# Nanobody side chains at a helix and loop surface of YfdD

A surface that mixes hydrocarbon with hydroxyls and exposed backbone poses a chemical problem: a binder has to cover the greasy parts while finding partners for the polar groups it takes out of water. The target here, the UPF0223 protein YfdD from Bacilli, presents such a surface where its N-terminal loop runs into a helix. All structures and outcomes are computed rather than measured, with each effect taken from a comparison of predicted complexes.

Target sequence: MKENYNYPLDLSWSTTEMTEVLSFFNQVEKFYESKVEKEVFLESYNAFKKIVPSKMQEKQLGRDFELSSGYSLYHAVKEVKASGKRFVSADKA

Starting nanobody: QLQLVESGGGLVQAGGSMRLSCAASRNIADYMVGWHRQAPGKQRELVAKILGSYGVYADSVKGRFTISRDNTKNTVYLQMNSLKVEDTAVYYCAADLPGSPTRYWGQGTQVTVSS

In silico complex, binder last:
């Protein structure tokens, strides 16, 4: 298992923007590795979307992130949005 | 006040390697720290930056330069490999906190790559 992988970060992001994007990536990691609280996850996603409002750019970042981490941003967001539970995790099957 | 001091610059042959250090006067674990460079007659450009353990690079240095940090020494490093003549510049480190408009700069260190 790869402990370190490169995040798809944009050199042009301000310090605040980079912090918020990293916070969202960490939420996606927690979704796959343990569990996330739905409200916290979606709040971080909304902050990420203000920085990356283009759906095209979001999909490109998601592809790059999945290539390095194995984790899908799209799948994580979809599952968290659809869940009725306070805490949500990826299926272990 | 945060003070930054760069070191490790000098003369190196093309294809060689060099490691720059940016030593901080206090803990910088929460700072974004970046390396900028300014070649003669050119505008200063951001080369790489690190927040936490996560580095990001300009396309011109990707695969050749590595930014890292040792928070126990309040120091950020730039490992430069496969140096080219166009990497010749004064290299500056800069640091800022999320949500703060203040950016702190070092005095710079000269890197000269000879052919």
């Amino acid at each position: 298992m790869k402990e370190n992988y490169n995040y798809p970060l944009d050199l042009s992001w301000s310090t605040t923007e980079m912090t918020e994007v990293l916070s969202f990536f960490n939420q996606v990691e927690k979704f796959y590795e343990s569990k996330v609280e739905k409200e916290v996850f979606l709040e971080s996603y909304n902050a990420f979307k203000k920085i990356v409002p283009s759906k095209m750019q979001e999909k490109q970042l998601g592809r790059d992130f999945e290539l390095s981490s194995g984790y899908s941003l799209y799948h994580a967001v979809k599952e968290v949005k659809a869940s009725g539970k306070r805490f949500v995790s990826a299926d272990k099957a | 006040q945060l003070q930054l001091v760069e070191s490790g610059g000098g003369l190196v042959q093309a294809g060689g390697s060099m490691r720059l250090s940016c030593a901080a006067s206090r803990n910088i674990a929460d700072y974004m720290v970046g390396w900028h460079r300014q070649a003669p007659g050119k505008q200063r450009e951001l080369v790489a930056k690190i927040l936490g353990s996560y580095g990001v690079y300009a396309d011109s240095v990707k695969g050749r330069f590595t930014i890292s940090r040792d928070n126990t020494k309040n120091t950020v490093y730039l490992q430069m490999n496969s140096l080219k003549v166009e990497d010749t510049a004064v290299y500056y480190c800069a640091a800022d906190l999320p949500g703060s408009p203040t950016r702190y700069w070092g005095q710079g260190t000269q890197v000269t790559v000879s052919s």

Numbering runs sequentially along each chain, without an antibody scheme. Each design makes one substitution in the current lead, the best nanobody so far, and is compared with it.

## CDR2 and the target's loop

The design that changes lysine 49 to tryptophan is predicted to bind far more loosely than the start. Lys49, in CDR2, hydrogen bonds to the backbone of target Leu11 and Trp13 and rests against Leu11. With tryptophan, no reliable complex emerges. A rigid indole probably cannot fit where the slender, amine-tipped chain does, and lysine stays.

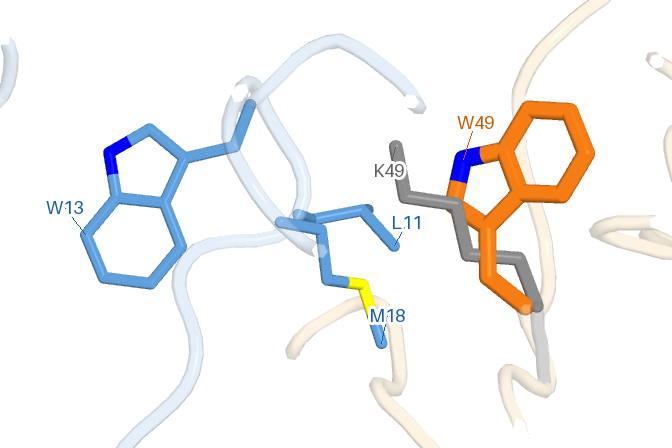
Lysine 49 to tryptophan, laid onto the earlier pose, with the old side chain gray, the new one orange and target Leu11, Trp13 and Met18 blue. These views use one predicted model apiece and draw its polar contacts as dashes; the text goes by what most predictions agree on, which may be fewer bonds.

Should valine 56 be changed to alanine, recognition of the target is expected to deteriorate. Val56 in CDR2 lies against target Leu9 and Leu11, whereas the alanine design cannot be placed with confidence. Removing two methyl groups likely leaves these leucines poorly covered, so valine is retained.

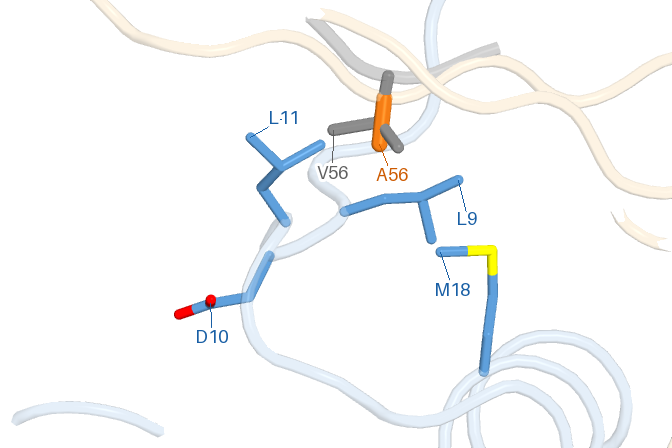
Valine 56 to alanine, with target Leu9, Asp10, Leu11 and Met18.

With alanine 58 changed to serine, predicted binding is essentially unaffected. Either side chain at this CDR2 position only grazes target Leu11. The added hydroxyl seems to find room but no useful partner, and the substitution is not carried forward.

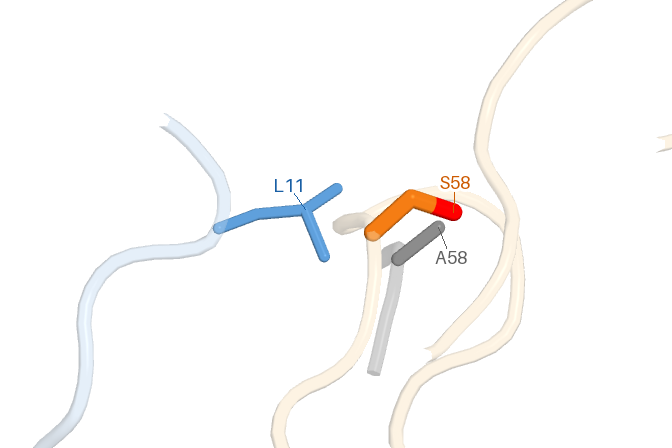
Alanine 58 to serine, beside target Leu11.

The design carrying tyrosine 54 to phenylalanine is modelled as binding about as tightly as the current lead. In CDR2, both rings sit against target Tyr7 and Leu22, spanning loop and helix. This suggests that the hydroxyl contributes little here. The current lead keeps its tyrosine.

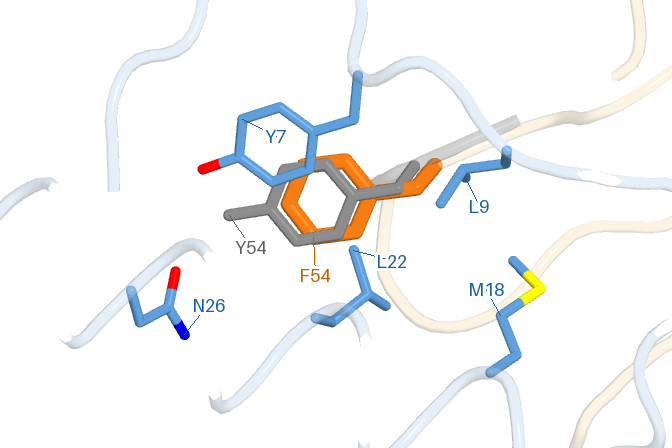
Tyrosine 54 to phenylalanine, among target Tyr7, Leu9, Met18, Leu22 and Asn26.

## The start of the helix and the edge beside target Leu11

If methionine 32 is changed to glycine, predicted recognition improves. Met32 in CDR1 lies against target Thr15 and Met18, while glycine hardly reaches Thr15. The nanobody's Lys49 also changes partners, giving up its contact with target Leu11 and its backbone hydrogen bonds to Leu11 and Trp13, and bonding to Thr15 instead. Removing the methionine may open room for this arrangement, which would explain how a smaller side chain can do better. This design becomes the current lead.

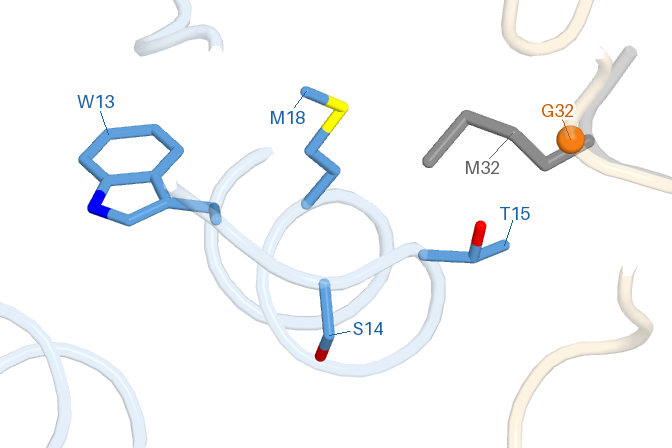
Methionine 32 to glycine, with target Trp13, Ser14, Thr15 and Met18.

On changing aspartate 96 to threonine, computed binding suffers badly. Asp96 in CDR3 hydrogen bonds to target Thr15, and the threonine design has no dependable binding geometry. Threonine can also hydrogen bond, but its shorter, neutral, branched side chain appears to be a poor stand-in for a carboxylate. Aspartate stays.

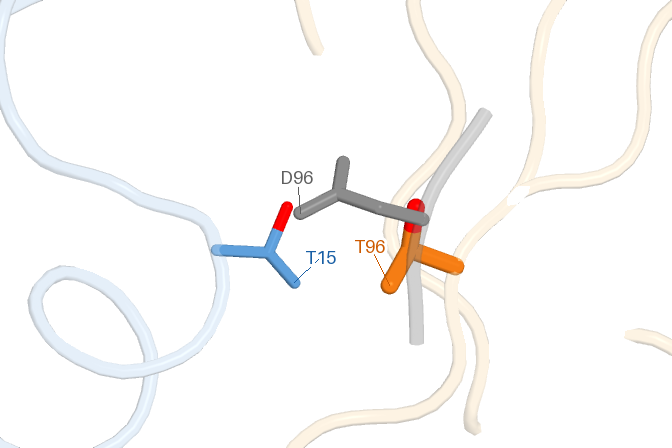
Aspartate 96 to threonine, beside target Thr15.

The design containing alanine 58 to valine is predicted to bind much more loosely and is set aside. Ala58 makes only marginal contact with target Leu11, yet valine leaves the nanobody's placement uncertain. Since serine was tolerated in the starting design, the likely problem is a lack of space for a branched side chain.

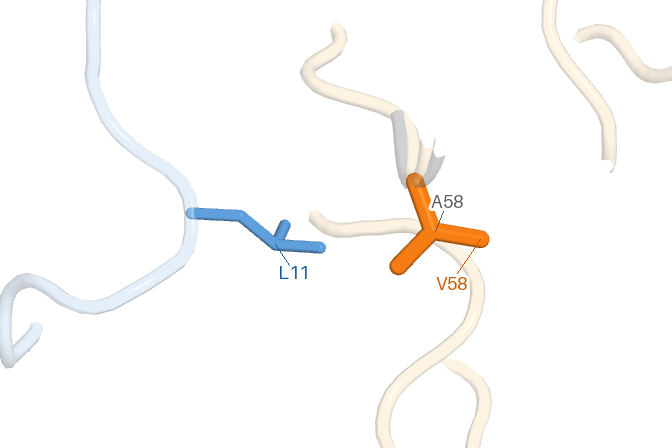
Alanine 58 to valine, laid onto the earlier pose near target Leu11.

Should aspartate 96 be changed to histidine, modelled recognition deteriorates sharply. The current lead has a hydrogen bond from this position to target Thr15, but histidine yields no trustworthy complex and is not kept. Although imidazole can accept a hydrogen bond, it is bulkier and lacks the negative charge, and either difference could matter.

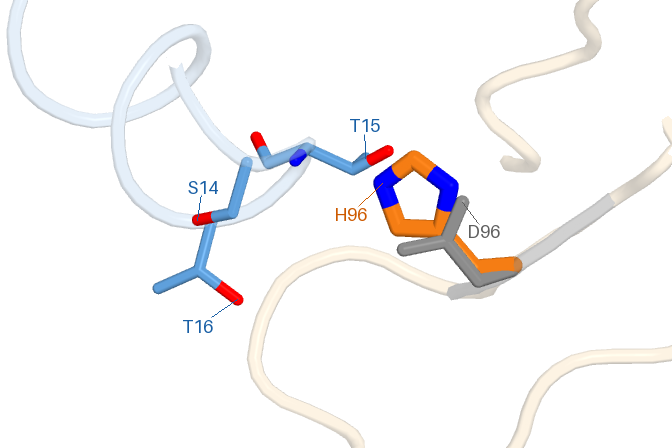
Aspartate 96 to histidine, laid onto the earlier pose with target Ser14, Thr15 and Thr16.

For aspartate 96 to phenylalanine, predicted binding suffers heavily. A phenyl ring has no polar atom to take over the bond to target Thr15, and the design finds no convincing position on the target. A large hydrophobic group probably suits this polar end of the helix poorly. The current lead stands.

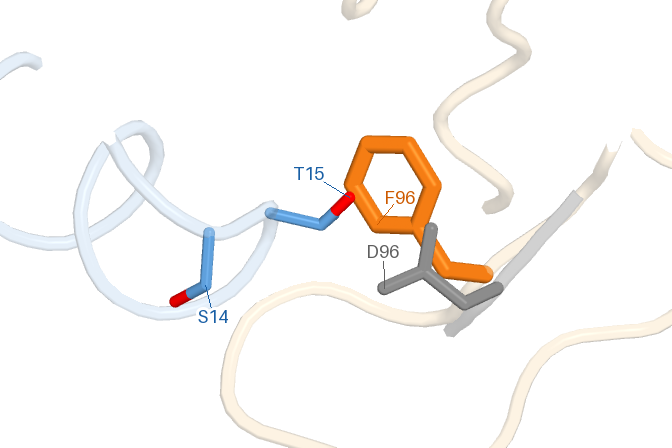
Aspartate 96 to phenylalanine, laid onto the earlier pose with target Ser14 and Thr15.

The design that changes lysine 49 to serine is expected to bind far more loosely. In the current lead, Lys49 hydrogen bonds to target Thr15 and lies along Thr15 and Met18. The serine complex is too uncertain to interpret, but so short a side chain plausibly reaches neither residue. Lysine is retained.

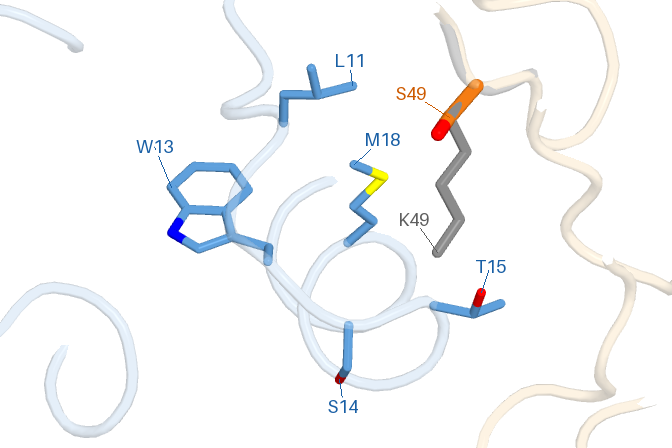
Lysine 49 to serine, laid onto the earlier pose with target Leu11, Trp13, Ser14, Thr15 and Met18.

## The helix face and its neighbouring loop

If tyrosine 54 is changed to leucine, recognition is predicted to deteriorate. Leucine still meets target Tyr7 and Leu22, so the contact partners alone do not explain the loss. Given that phenylalanine was tolerated earlier, a flat aromatic ring may fit this patch better than a branched aliphatic chain. Tyrosine stays.

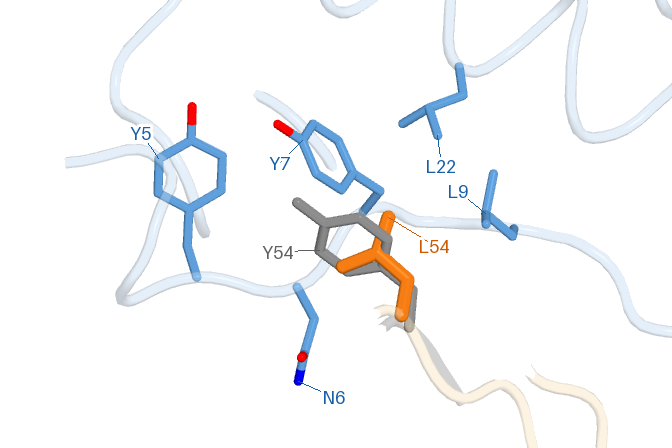
Tyrosine 54 to leucine, with target Tyr5, Asn6, Tyr7, Leu9 and Leu22.

With glycine 32 changed to lysine, modelled binding suffers severely. Gly32 just brushes target Thr15, and lysine gives no reliable complex. Both methionine and lysine rank below glycine, which suggests that long side chains crowd this spot. Lysine may also bring an unwelcome positive charge near the nanobody's Lys49. Glycine is kept.

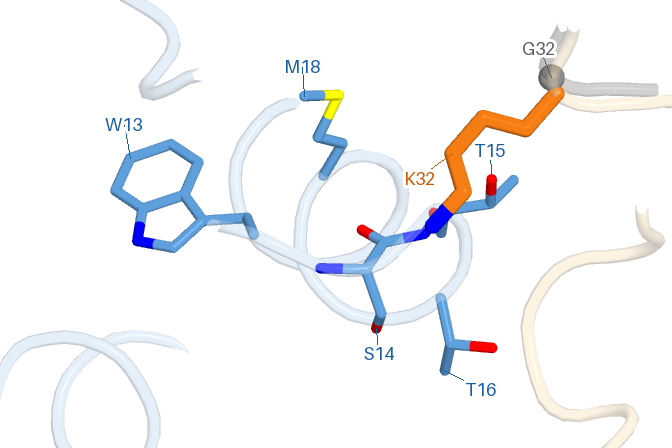
Glycine 32 to lysine, laid onto the earlier pose with target Trp13, Ser14, Thr15, Thr16 and Met18.

The design carrying aspartate 96 to methionine is computed to bind much more loosely and is dropped. Where aspartate bonds to target Thr15, methionine leaves the docking unresolved. Its sulfur is a weak hydrogen bond acceptor, and flexibility apparently does not make up for the missing carboxylate.

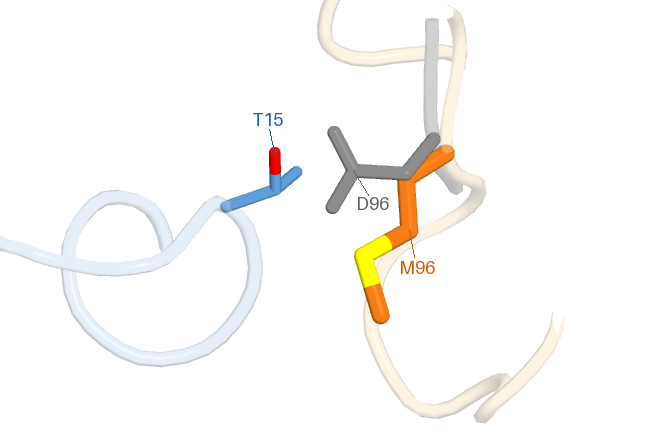
Aspartate 96 to methionine, beside target Thr15.

Should lysine 49 be changed to asparagine, predicted recognition deteriorates. Asn49 preserves the hydrogen bond to target Thr15 but not the lysine's packing against Thr15 and Met18. Elsewhere in the nanobody, Tyr54 gains a hydrogen bond to the backbone of target Tyr7, while Val56 loses contact with target Leu9 and Leu11, and Pro98 with target Thr15. The shorter side chain may keep its bond only by shifting the interface at the expense of packing. Lysine remains.

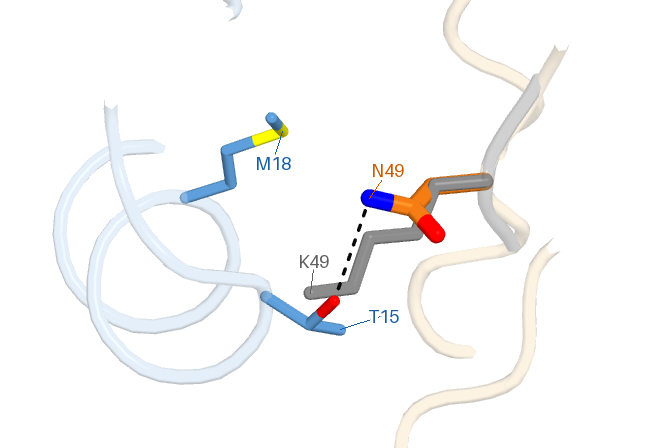
Lysine 49 to asparagine, with the old binder laid onto the new pose beside target Thr15 and Met18.

As for alanine 58 to serine, now alongside Gly32, computed binding is about the same. Both residues again only skim target Leu11, consistent with a position that accepts small side chains and gains little from a hydroxyl. The current lead keeps alanine.

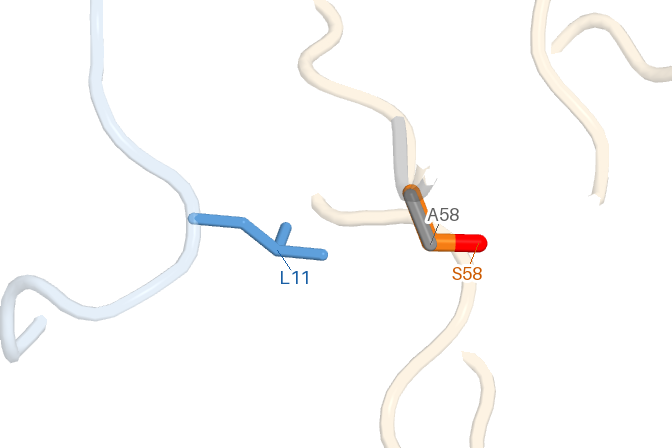
Alanine 58 to serine, with target Leu11.

The design containing leucine 51 to phenylalanine is predicted to bind more loosely. Leu51 in CDR2 nestles among target Met18, Thr19 and Leu22 on the helix, and the phenylalanine design cannot be positioned reliably. As both residues are hydrophobic, the ring's size or shape is the probable obstacle. Leucine stays.

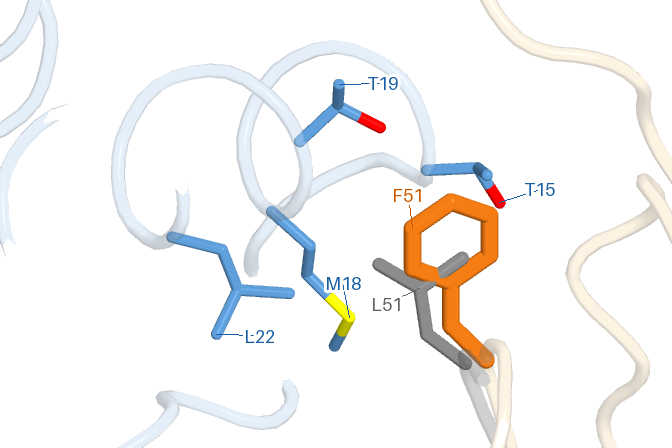
Leucine 51 to phenylalanine, with target Thr15, Met18, Thr19 and Leu22.

## The CDR2 flank and CDR3

If tyrosine 57 is changed to glycine, recognition is expected to improve. This CDR2 position has only glancing contact with target Leu11 before and after, and the nanobody's Lys49 loses its packing against target Met18. These contacts do not explain the gain, although extra backbone freedom in CDR2 is one possibility. The design, with Gly32 and Gly57, becomes the current lead.

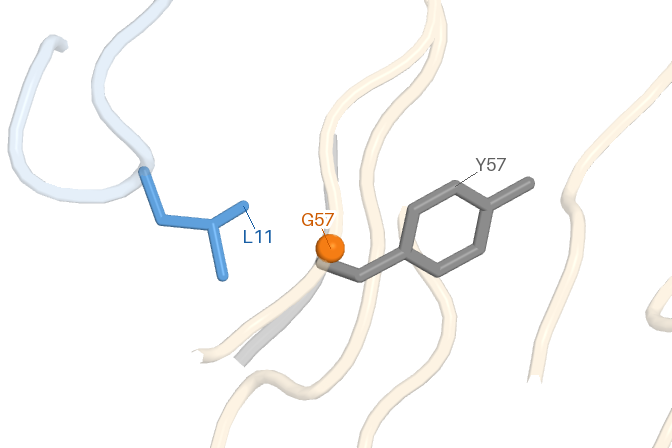
Tyrosine 57 to glycine, beside target Leu11.

On changing glycine 99 to tyrosine, predicted binding improves. Gly99 in CDR3 hydrogen bonds through its backbone to target Thr16. Tyrosine keeps that bond, lays its side chain against target Thr16 and Glu20, and adds a hydrogen bond to Glu20. The gain probably comes from a ring that covers more of the helix while carrying a hydroxyl suited to a carboxylate. Tyr99 joins the current lead.

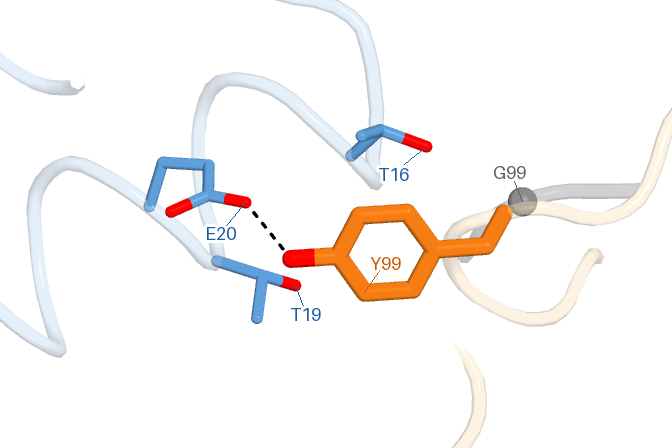
Glycine 99 to tyrosine, with target Thr16, Thr19 and Glu20.

The design that changes aspartate 96 to leucine is modelled as binding far more loosely. The hydrogen bond to target Thr15 gives way to a faint contact. The nanobody's Lys49 also loses its bond and packing with Thr15, turning to the backbone of target Trp13. Leucine resembles aspartate in shape, so this points to the carboxylate itself, which may both engage the threonine and help orient the lysine. Aspartate is retained.

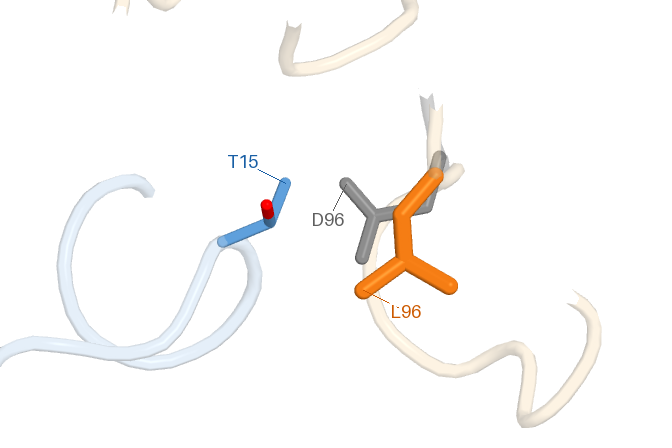
Aspartate 96 to leucine, beside target Thr15.

## The whole interface

The best design overall combines methionine 32 to glycine, tyrosine 57 to glycine and glycine 99 to tyrosine. Its predicted binding is far better than that of the start, and its interface is modelled with confidence.

Final nanobody: QLQLVESGGGLVQAGGSMRLSCAASRNIADYGVGWHRQAPGKQRELVAKILGSYGVGADSVKGRFTISRDNTKNTVYLQMNSLKVEDTAVYYCAADLPYSPTRYWGQGTQVTVSS

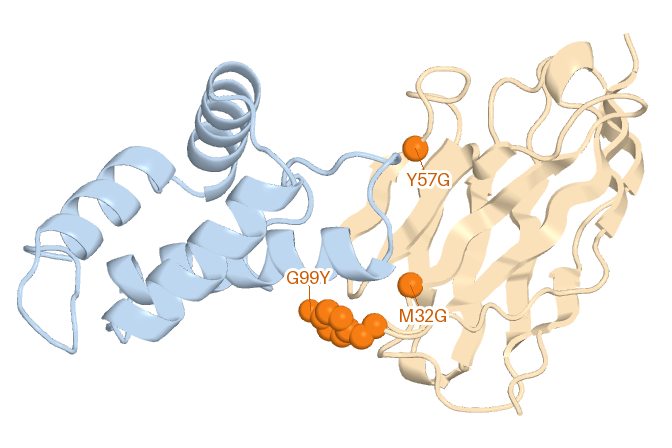
The final complex, with the target pale blue, the nanobody pale orange and the side chains that differ from the start as orange spheres.

The predictions favor a polar centre in which nanobody Lys49 and Asp96 both hydrogen bond to target Thr15. Position 49 appears to need length as well as a donor, and none of the replacements tried at 96 comes close to aspartate. Nearby, position 32 does best as glycine.

Around that centre, they favor closely fitted hydrophobic side chains. The nanobody's Val56 covers target Leu9 and Leu11, its Leu51 meets target Met18, Thr19 and Leu22, and an aromatic ring at 54 lies against target Tyr7 and Leu22, also reaching Met1 in the final design. Framework Leu46 contacts target Leu11, and CDR3 Pro98 contacts target Thr15 and Thr19, though neither nanobody position is varied here. Tyrosine at 99 extends the interface to target Glu20, and glycine is preferred to tyrosine at 57 for reasons that remain unclear.

The predictions argue against giving up the carboxylate at 96 or the lysine at 49, placing long side chains at 32, trimming 56 to alanine, and using phenylalanine at 51, leucine at 54 or valine at 58.